Changing a nanobody against a DUF6922 domain-containing protein

The target is a DUF6922 domain-containing protein from Sporomusaceae: MAQARLPERMKRLFWDVDFASVNCHLHRDFIVERVLNMGDMEDLAWLWRTFTAAEICQVVRTSRRLTKKTARCWQAFFGLAEEEMACFGRYSTQIDGIY

The starting nanobody, numbered sequentially along its chain, is: QVQLQESGGGLVQPGGSLRLSCAASGDVSSILNMGWYRQSPGKQRELVATINSGGRTSHVYSVKGRFTISRENAKNAWYLQMNSLKPEDTGVYYCHAVGLGGRRSWGQGTQVTVSS

Structure prediction before any mutation:
Amino acid sequence: MAQARLPERMKRLFWDVDFASVNCHLHRDFIVERVLNMGDMEDLAWLWRTFTAAEICQVVRTSRRLTKKTARCWQAFFGLAEEEMACFGRYSTQIDGIY
Amino acid sequence: QVQLQESGGGLVQPGGSLRLSCAASGDVSSILNMGWYRQSPGKQRELVATINSGGRTSHVYSVKGRFTISRENAKNAWYLQMNSLKPEDTGVYYCHAVGLGGRRSWGQGTQVTVSS
């Protein structure tokens, strides 16, 4: 039931929703997308402390909401082929999931 | 500046077990996420399992129930327990750290071969 709350400084990244309702357990993909697109280094450090690399990588693969610049950056970071990423329109559903 | 060294690879029969170890040295307190990756012949390096500084773990579905990532804080060591090994698990296994500032460190890799 109880879910981790985001640091108050991150309210600036979630201007378009009720920040108090944003929850790490329920809204993982949304949070990761926003931080990858718009976060600073402190936000990124929080992201890495809060989620696993597998969870972050899975969002990078499946998201259609990353900017092209962000998608290319994290493609390089994780060593992903374009075919593994939904942002480039050729995402393969054969990519292994996480548990 | 984190240095990683893998160990524990080897040749094993299908159904066997191995435990991989990753020893970290240097600025170990800066590590936020640690993971095991593998590269099979003819394939890209792929993520297998990760653990963050808070102890949260994730594993890829293909190793569900067979592989477990863990950490021993007192030794600055991370492990991948691999049970019920299959020929498809053959490859070079690397540990990978993500730290403060987005810095990345890779180990040199340890070979795992599963063959009858």
């Amino acid at each position: 039931m109880a879910q981790a709350r985001l640091p108050e400084r991150m309210k600036r990244l979630f201007w378009d929703v009720d920040f108090a309702s944003v929850n790490c357990h329920l809204h993982r993909d949304f949070i990761v997308e926003r931080v990858l697109n718009m976060g600073d280094m402190e936000d990124l450090a929080w992201l890495w402390r809060t989620f696993t690399a597998a969870e972050i990588c899975q969002v990078v693969r499946t998201s259609r909401r990353l900017t092209k610049k962000t998608a290319r950056c994290w493609q390089a970071f994780f060593g992903l082929a374009e075919e593994e990423m939904a942002c480039f329109g050729r995402y393969s559903t054969q990519i292994d999931g996480i548990y | 500046q984190v240095q990683l060294q893998e160990s524990g690879g080897g040749l094993v029969q299908p159904g066997g077990s191995l435990r991989l170890s990753c020893a970290a040295s240097g600025d170990v307190s800066s590590i936020l996420n640690m993971g095991w990756y593998r590269q099979s012949p003819g394939k890209q390096r792929e993520l297998v399992a990760t653990i963050n500084s808070g102890g949260r773990t994730s594993h890829v579905y293909s190793v569900k129930g067979r592989f477990t990532i863990s950490r021993e804080n007192a030794k600055n060591a991370w492990y991948l327990q691999m049970n019920s090994l299959k020929p498809e698990d053959t490859g070079v296994y690397y540990c990978h750290a993500v730290g403060l500032g987005g810095r990345r460190s890779w180990g040199q890799g340890t070979q795992v071969t599963v063959s009858s």

All structures here are predictions, and each change's effect on binding is computed rather than measured.

The first candidate carries S53P in CDR2, and computed binding goes down sharply. The binder's Ser53 only grazes the target's Arg49, and the proline version cannot be placed reliably. With so little contact to lose, the likely cause is proline itself, which restricts the backbone and removes an amide hydrogen.

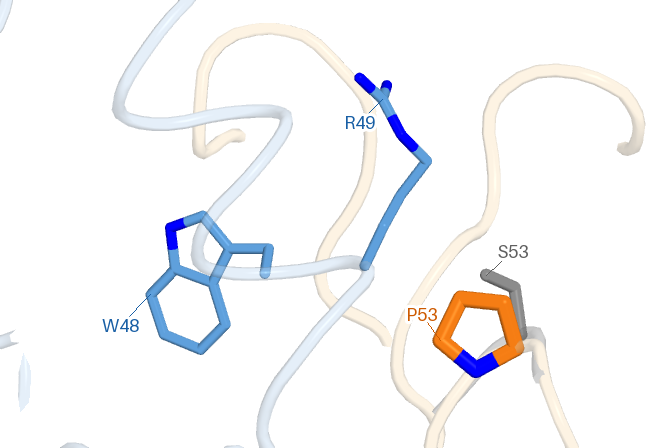
S53P overlaid on the parent's pose near Trp48 and Arg49, with the old side chain gray, the new one orange and target residues blue. In every panel, a dashed line is a polar contact in that particular model; the discussion ignores those that don't recur across predictions.

L32G, in CDR1, is expected to hurt a great deal. The binder's Leu32 rests against Ala45, Trp48 and Arg49 on a target helix, whereas the glycine candidate has no dependable docked structure. Removing the side chain probably uncovers this patch and loosens the loop.

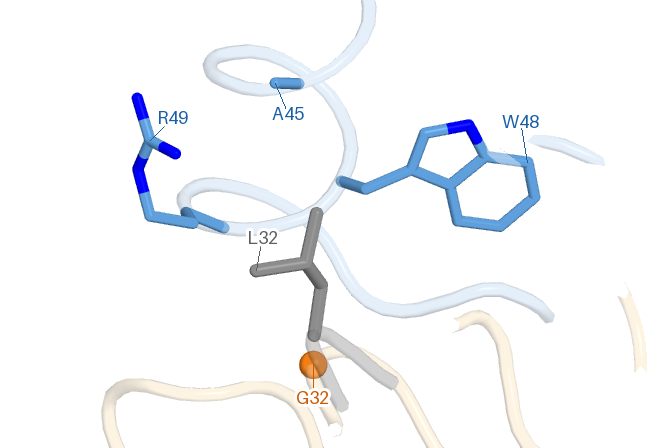
L32G overlaid on the parent's pose beside the target's Ala45, Trp48 and Arg49.

With N33R, also in CDR1, predicted binding is greatly reduced. The binder's Asn33 hydrogen-bonds to the target backbone at Trp48, Phe51 and Ala53 and fits against Trp48, Thr52 and Ala53. Arginine yields no trustworthy complex, plausibly because a long, charged side chain cannot replace a compact amide in so close a fit.

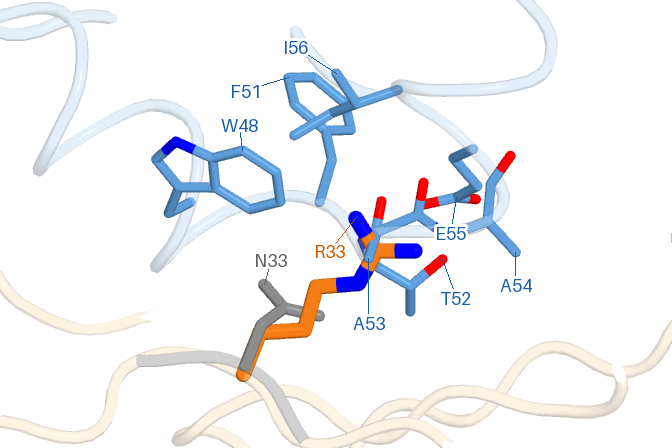
N33R overlaid on the parent's pose near the target's Trp48, Phe51, Thr52 and Ala53.

Next comes H59K in CDR2, and computed binding goes down. The binder's His59 forms a backbone-to-backbone hydrogen bond with the target's terminal Tyr99. Lysine could make that bond too, yet its candidate's placement is uncertain, so the contacts do not explain the loss.

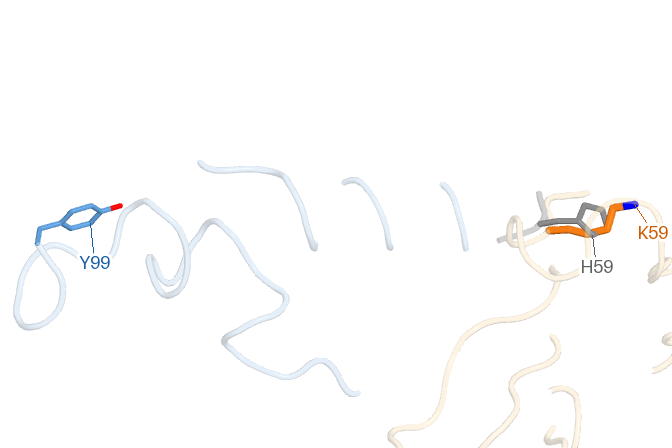
H59K beside the target's Tyr99.

G102I, in CDR3, is expected to help greatly. The binder's Gly102 only brushes the target's Met41 and Phe77, while isoleucine nestles against Leu44, Trp48, Trp74 and Phe77. These residues form a hydrophobic pocket, and filling it with a nonpolar side chain probably buries surface that glycine leaves open. This candidate becomes the parent sequence, on which the next change is made.

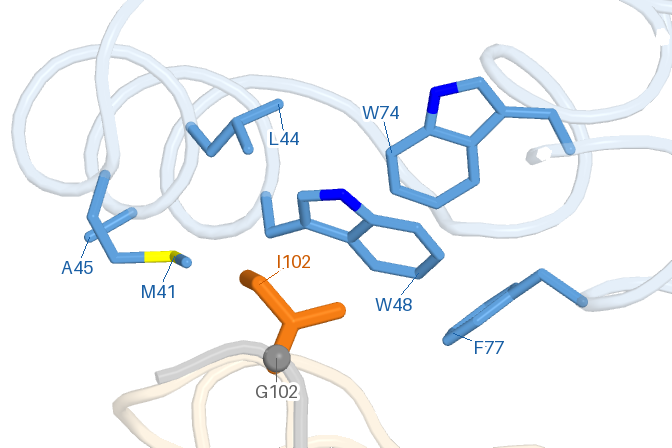
G102I among the target's Met41, Leu44, Trp48, Trp74 and Phe77.

After R56Y in CDR2, computed binding goes down steeply. The binder's Arg56 lies against the target's Thr52 and Glu55 and forms a salt bridge with the glutamate. Tyrosine keeps no consistent contact, and hydrogen bonds also vanish from the binder's Asn52 to the target's Arg49, and from its Tyr61 and Ser62 to the target's Asp96. The charge pair may therefore help hold the wider interface in place.

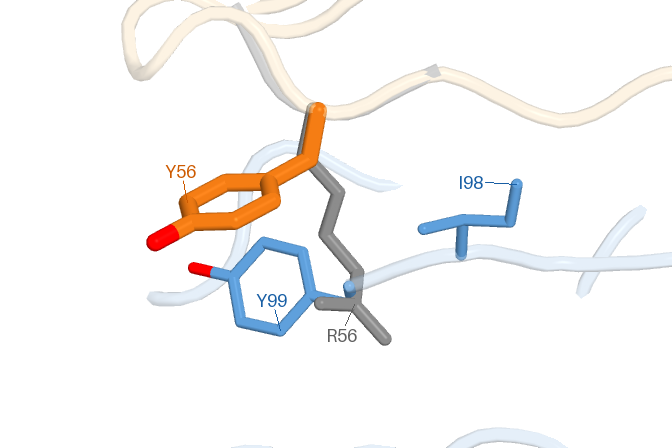
R56Y near the target's Ile98 and Tyr99, with the old binder overlaid on the new pose.

T50L, another CDR2 change, leaves predicted binding much reduced. The binder's Thr50 hydrogen-bonds to the target's Thr52 and the backbone of Ala54, and sits against Ala53 and Ala54. No reliable arrangement emerges with leucine, which lacks the hydroxyl and is probably too bulky for this small polar site.

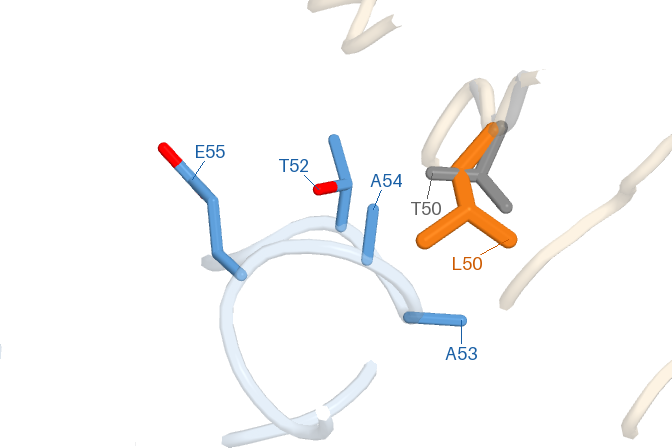
T50L overlaid on the parent's pose by the target's Thr52, Ala53 and Ala54.

H59I is expected to hurt. In the current parent sequence, the binder's His59 both bonds to the backbone of the target's Tyr99 and leans against that residue. Isoleucine keeps the backbone bond but loses the packing. Since lysine also fares worse, the flat histidine ring may be the better partner for tyrosine.

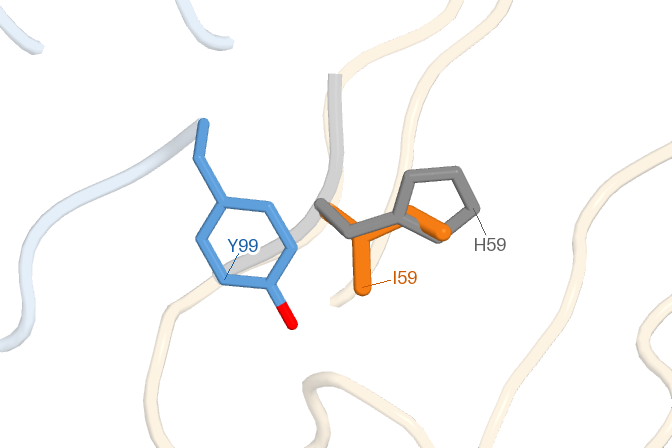
H59I beside the target's Tyr99.

With N52D in CDR2, computed binding goes down a long way. The binder's Asn52 hydrogen-bonds to the target backbone at Arg49 and Thr50 and touches Arg49 and Phe51. The aspartate candidate cannot be docked with confidence. Its shape is nearly the same, so the likely trouble is a negative charge facing backbone carbonyl oxygens.

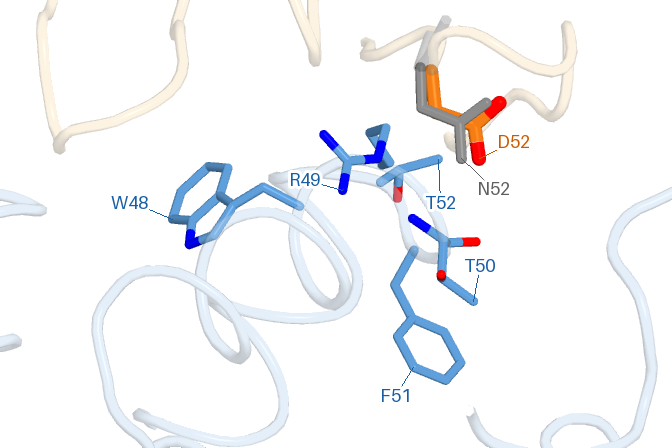
N52D overlaid on the parent's pose near the target's Arg49, Thr50 and Phe51.

At the same position, N52T improves predicted binding. Threonine gives up asparagine's hydrogen bonds and instead fits against the target's Arg49, Phe51 and Thr52. Elsewhere, the binder's Thr50 loses its packing with the target's Ala54, and its Tyr61 loses a backbone bond to Asp96. Evidently asparagine's bonds are dispensable, and a compact, neutral fit seems to matter more. N52T joins G102I in the parent sequence.

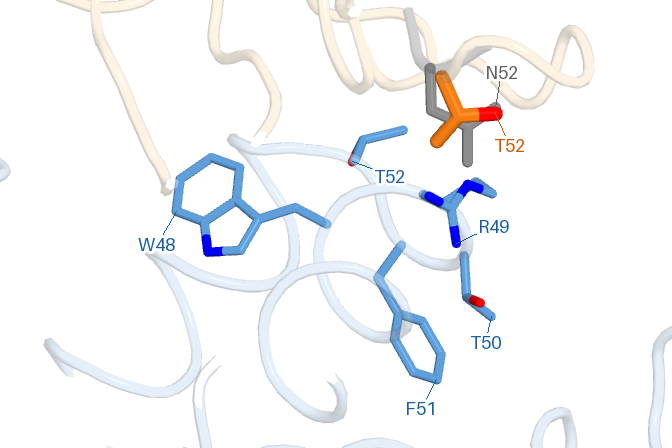
N52T beside the target's Arg49, Thr50, Phe51 and Thr52.

R104A, in CDR3, is expected to hurt badly. The binder's Arg104 lies along the target's Phe77 and hydrogen-bonds to its backbone. The alanine candidate has no credible docked structure, presumably because a methyl group can neither reach that backbone nor cover the ring.

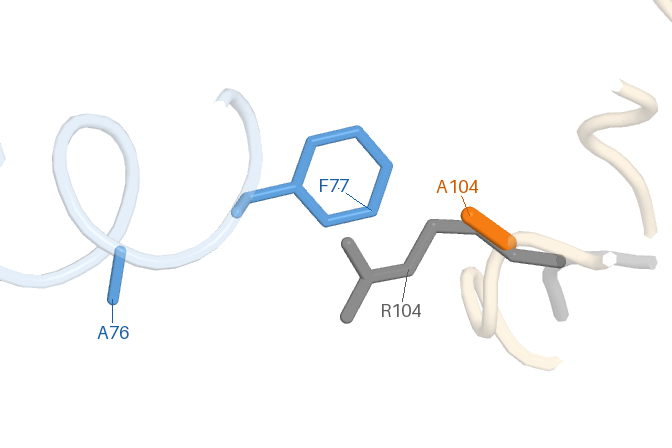
R104A near the target's Ala76 and Phe77.

V98A, also in CDR3, sends computed binding far down. The binder's Val98 touches the target's Trp48, and alanine touches both Trp48 and Phe77. Other contacts appear, including the binder's His96 with Phe77, but its Thr52 leaves the target's Arg49 and Phe51, and its Arg56 stops packing against the target's Thr52. The smaller side chain may let the binder settle differently at CDR2's expense.

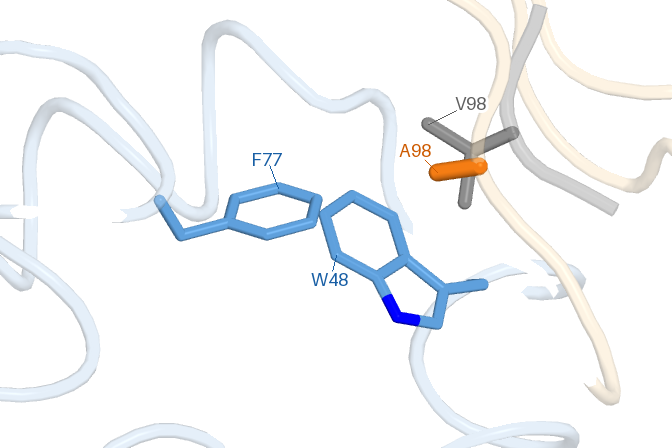
V98A beside the target's Trp48 and Phe77.

With L32M, predicted binding is essentially unchanged. Methionine covers the same target residues as leucine, Ala45, Trp48 and Arg49, so a flexible hydrophobic side chain of similar size appears to serve equally well. The parent sequence keeps leucine.

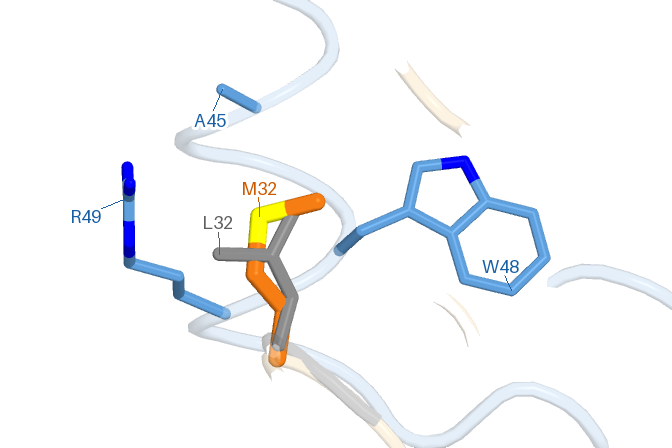
L32M against the target's Ala45, Trp48 and Arg49.

For L32I, computed binding goes down. Isoleucine also reaches the target's Ala45, Trp48 and Arg49, but the binder's neighboring Asn33 no longer fits against the target's Thr52 and Ala53. Unlike leucine and methionine, isoleucine branches right next to the backbone, which may nudge Asn33 out of position.

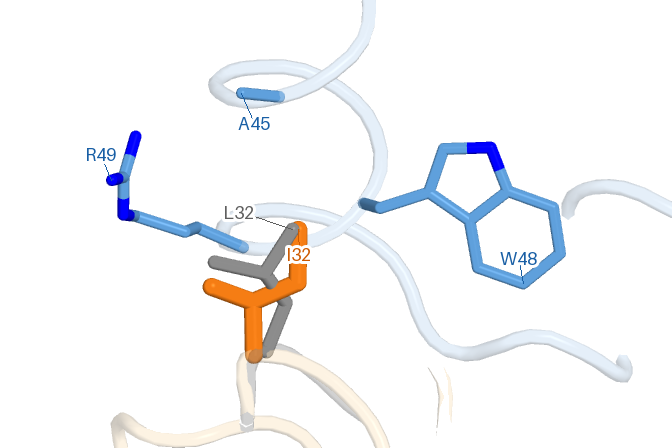
L32I against the target's Ala45, Trp48 and Arg49.

V98L is expected to hurt substantially. Leucine adds the target's Phe77 to valine's contact with Trp48, but the binder's Ile102 loses touch with Trp74, and its Ser62 loses a backbone bond to Asp96. The extra bulk may crowd Ile102 in its pocket. With alanine also faring poorly, this position seems to need valine's size.

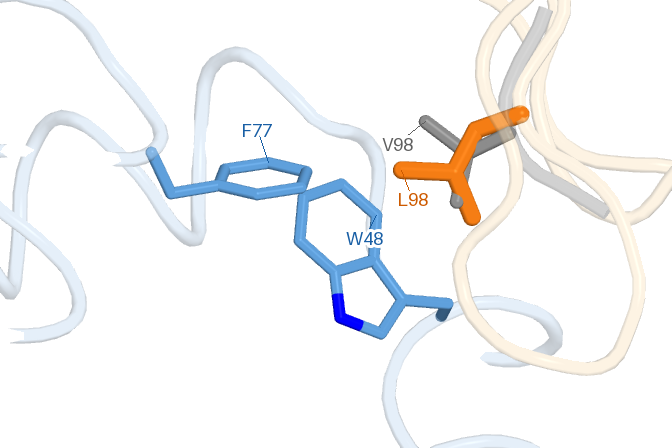
V98L beside the target's Trp48 and Phe77.

L100V, in CDR3, leaves predicted binding about the same. The binder's Leu100 only skims the target's Ala45 and Arg49, and valine makes no lasting contact. This position probably contributes little, and the change is not carried forward.

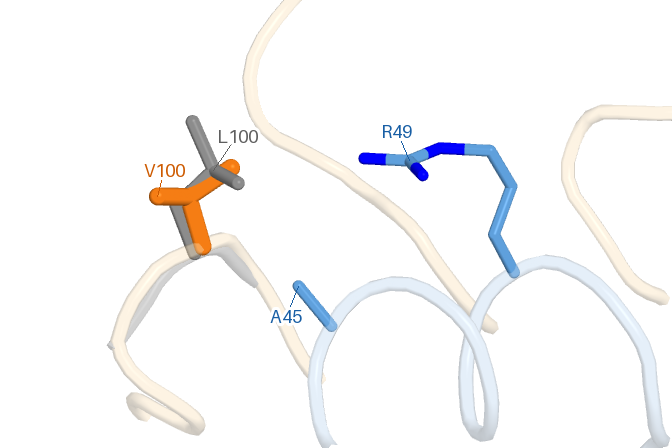
L100V near the target's Ala45 and Arg49.

With I102R, predicted binding is severely reduced. The binder's Ile102 occupies the pocket formed by the target's Leu44, Trp48, Trp74 and Phe77, and arginine gives no dependable complex. Burying a charge among these nonpolar side chains is likely to be costly.

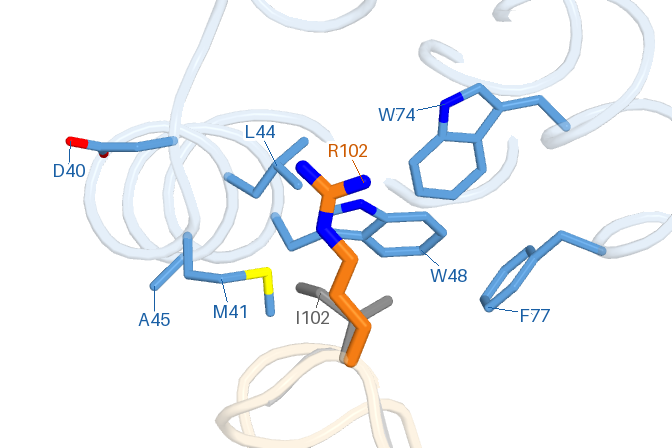
I102R overlaid on the parent's pose among the target's Leu44, Trp48, Trp74 and Phe77.

I102Y makes computed binding go down markedly. Tyrosine retains the target's Leu44, Trp48 and Phe77 and hydrogen-bonds to the backbone of Ala45, but misses Trp74. The binder's Leu32 also loses Ala45, although its Arg56, Tyr61 and Val98 gain contacts. The large, rigid ring probably fits the pocket less well than isoleucine, and the added contacts do not compensate.

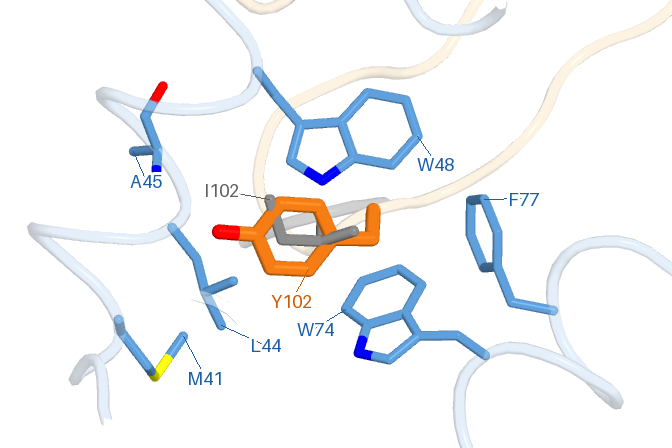
I102Y among the target's Leu44, Ala45, Trp48, Trp74 and Phe77.

R104Q is expected to help. Like arginine, glutamine lies against the target's Phe77 and hydrogen-bonds to its backbone, and the binder's Val98 now touches Phe77 too. Taken with the alanine result, this suggests that the position needs reach and a hydrogen-bond donor, but no positive charge. The change enters the parent sequence.

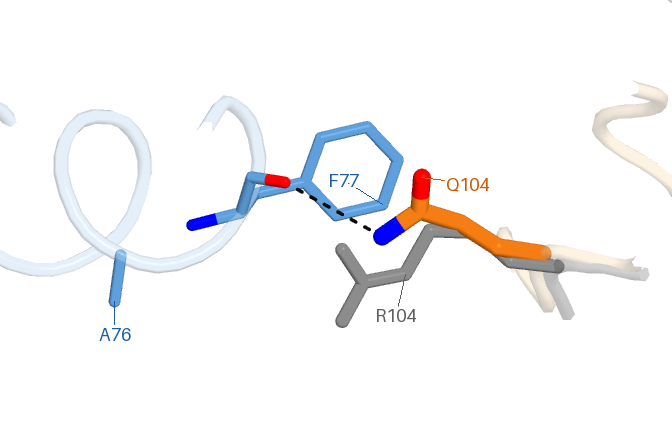
R104Q beside the target's Ala76 and Phe77.

The best design combines N52T, G102I and R104Q. Its interface is modelled with confidence, and its predicted binding is greatly improved over the start: QVQLQESGGGLVQPGGSLRLSCAASGDVSSILNMGWYRQSPGKQRELVATITSGGRTSHVYSVKGRFTISRENAKNAWYLQMNSLKPEDTGVYYCHAVGLGIRQSWGQGTQVTVSS

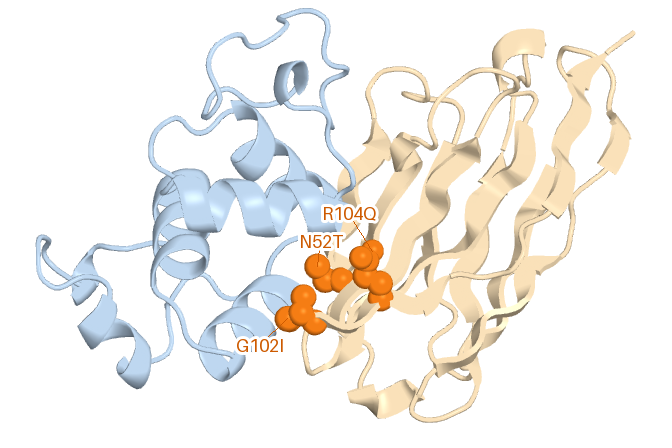
The final complex, with the target pale blue, the binder pale orange and the side chains changed from the start as orange spheres.

The predictions favor a binder that covers the target's hydrophobic surface around Trp48 and Phe77 with well-sized side chains. Isoleucine at binder position 102 gives the largest gain by filling the pocket of Leu44, Trp48, Trp74 and Phe77. Valine suits position 98, leucine or methionine suits 32, and glutamine at 104 supplies both packing and a hydrogen bond to Phe77.

Along the target's stretch from Phe51 to Glu55, they favor compact, neutral polar residues on the binder, namely Asn33, Thr50 and Thr52, with Arg56 pairing with Glu55. The binder's His59, Tyr61 and Ser62 hold the target's tail, largely through backbone hydrogen bonds, with histidine preferred over lysine or isoleucine at 59.

The changes to avoid in the binder are charge or a large ring at 102, a smaller or larger residue at 98, glycine or isoleucine at 32, and alanine at 104. The predictions likewise disfavor added bulk at 33 or 50, negative charge at 52, proline at 53 and loss of the salt bridge at 56. Extra contacts alone are a poor guide, because a side chain that gains one can cost its neighbors theirs.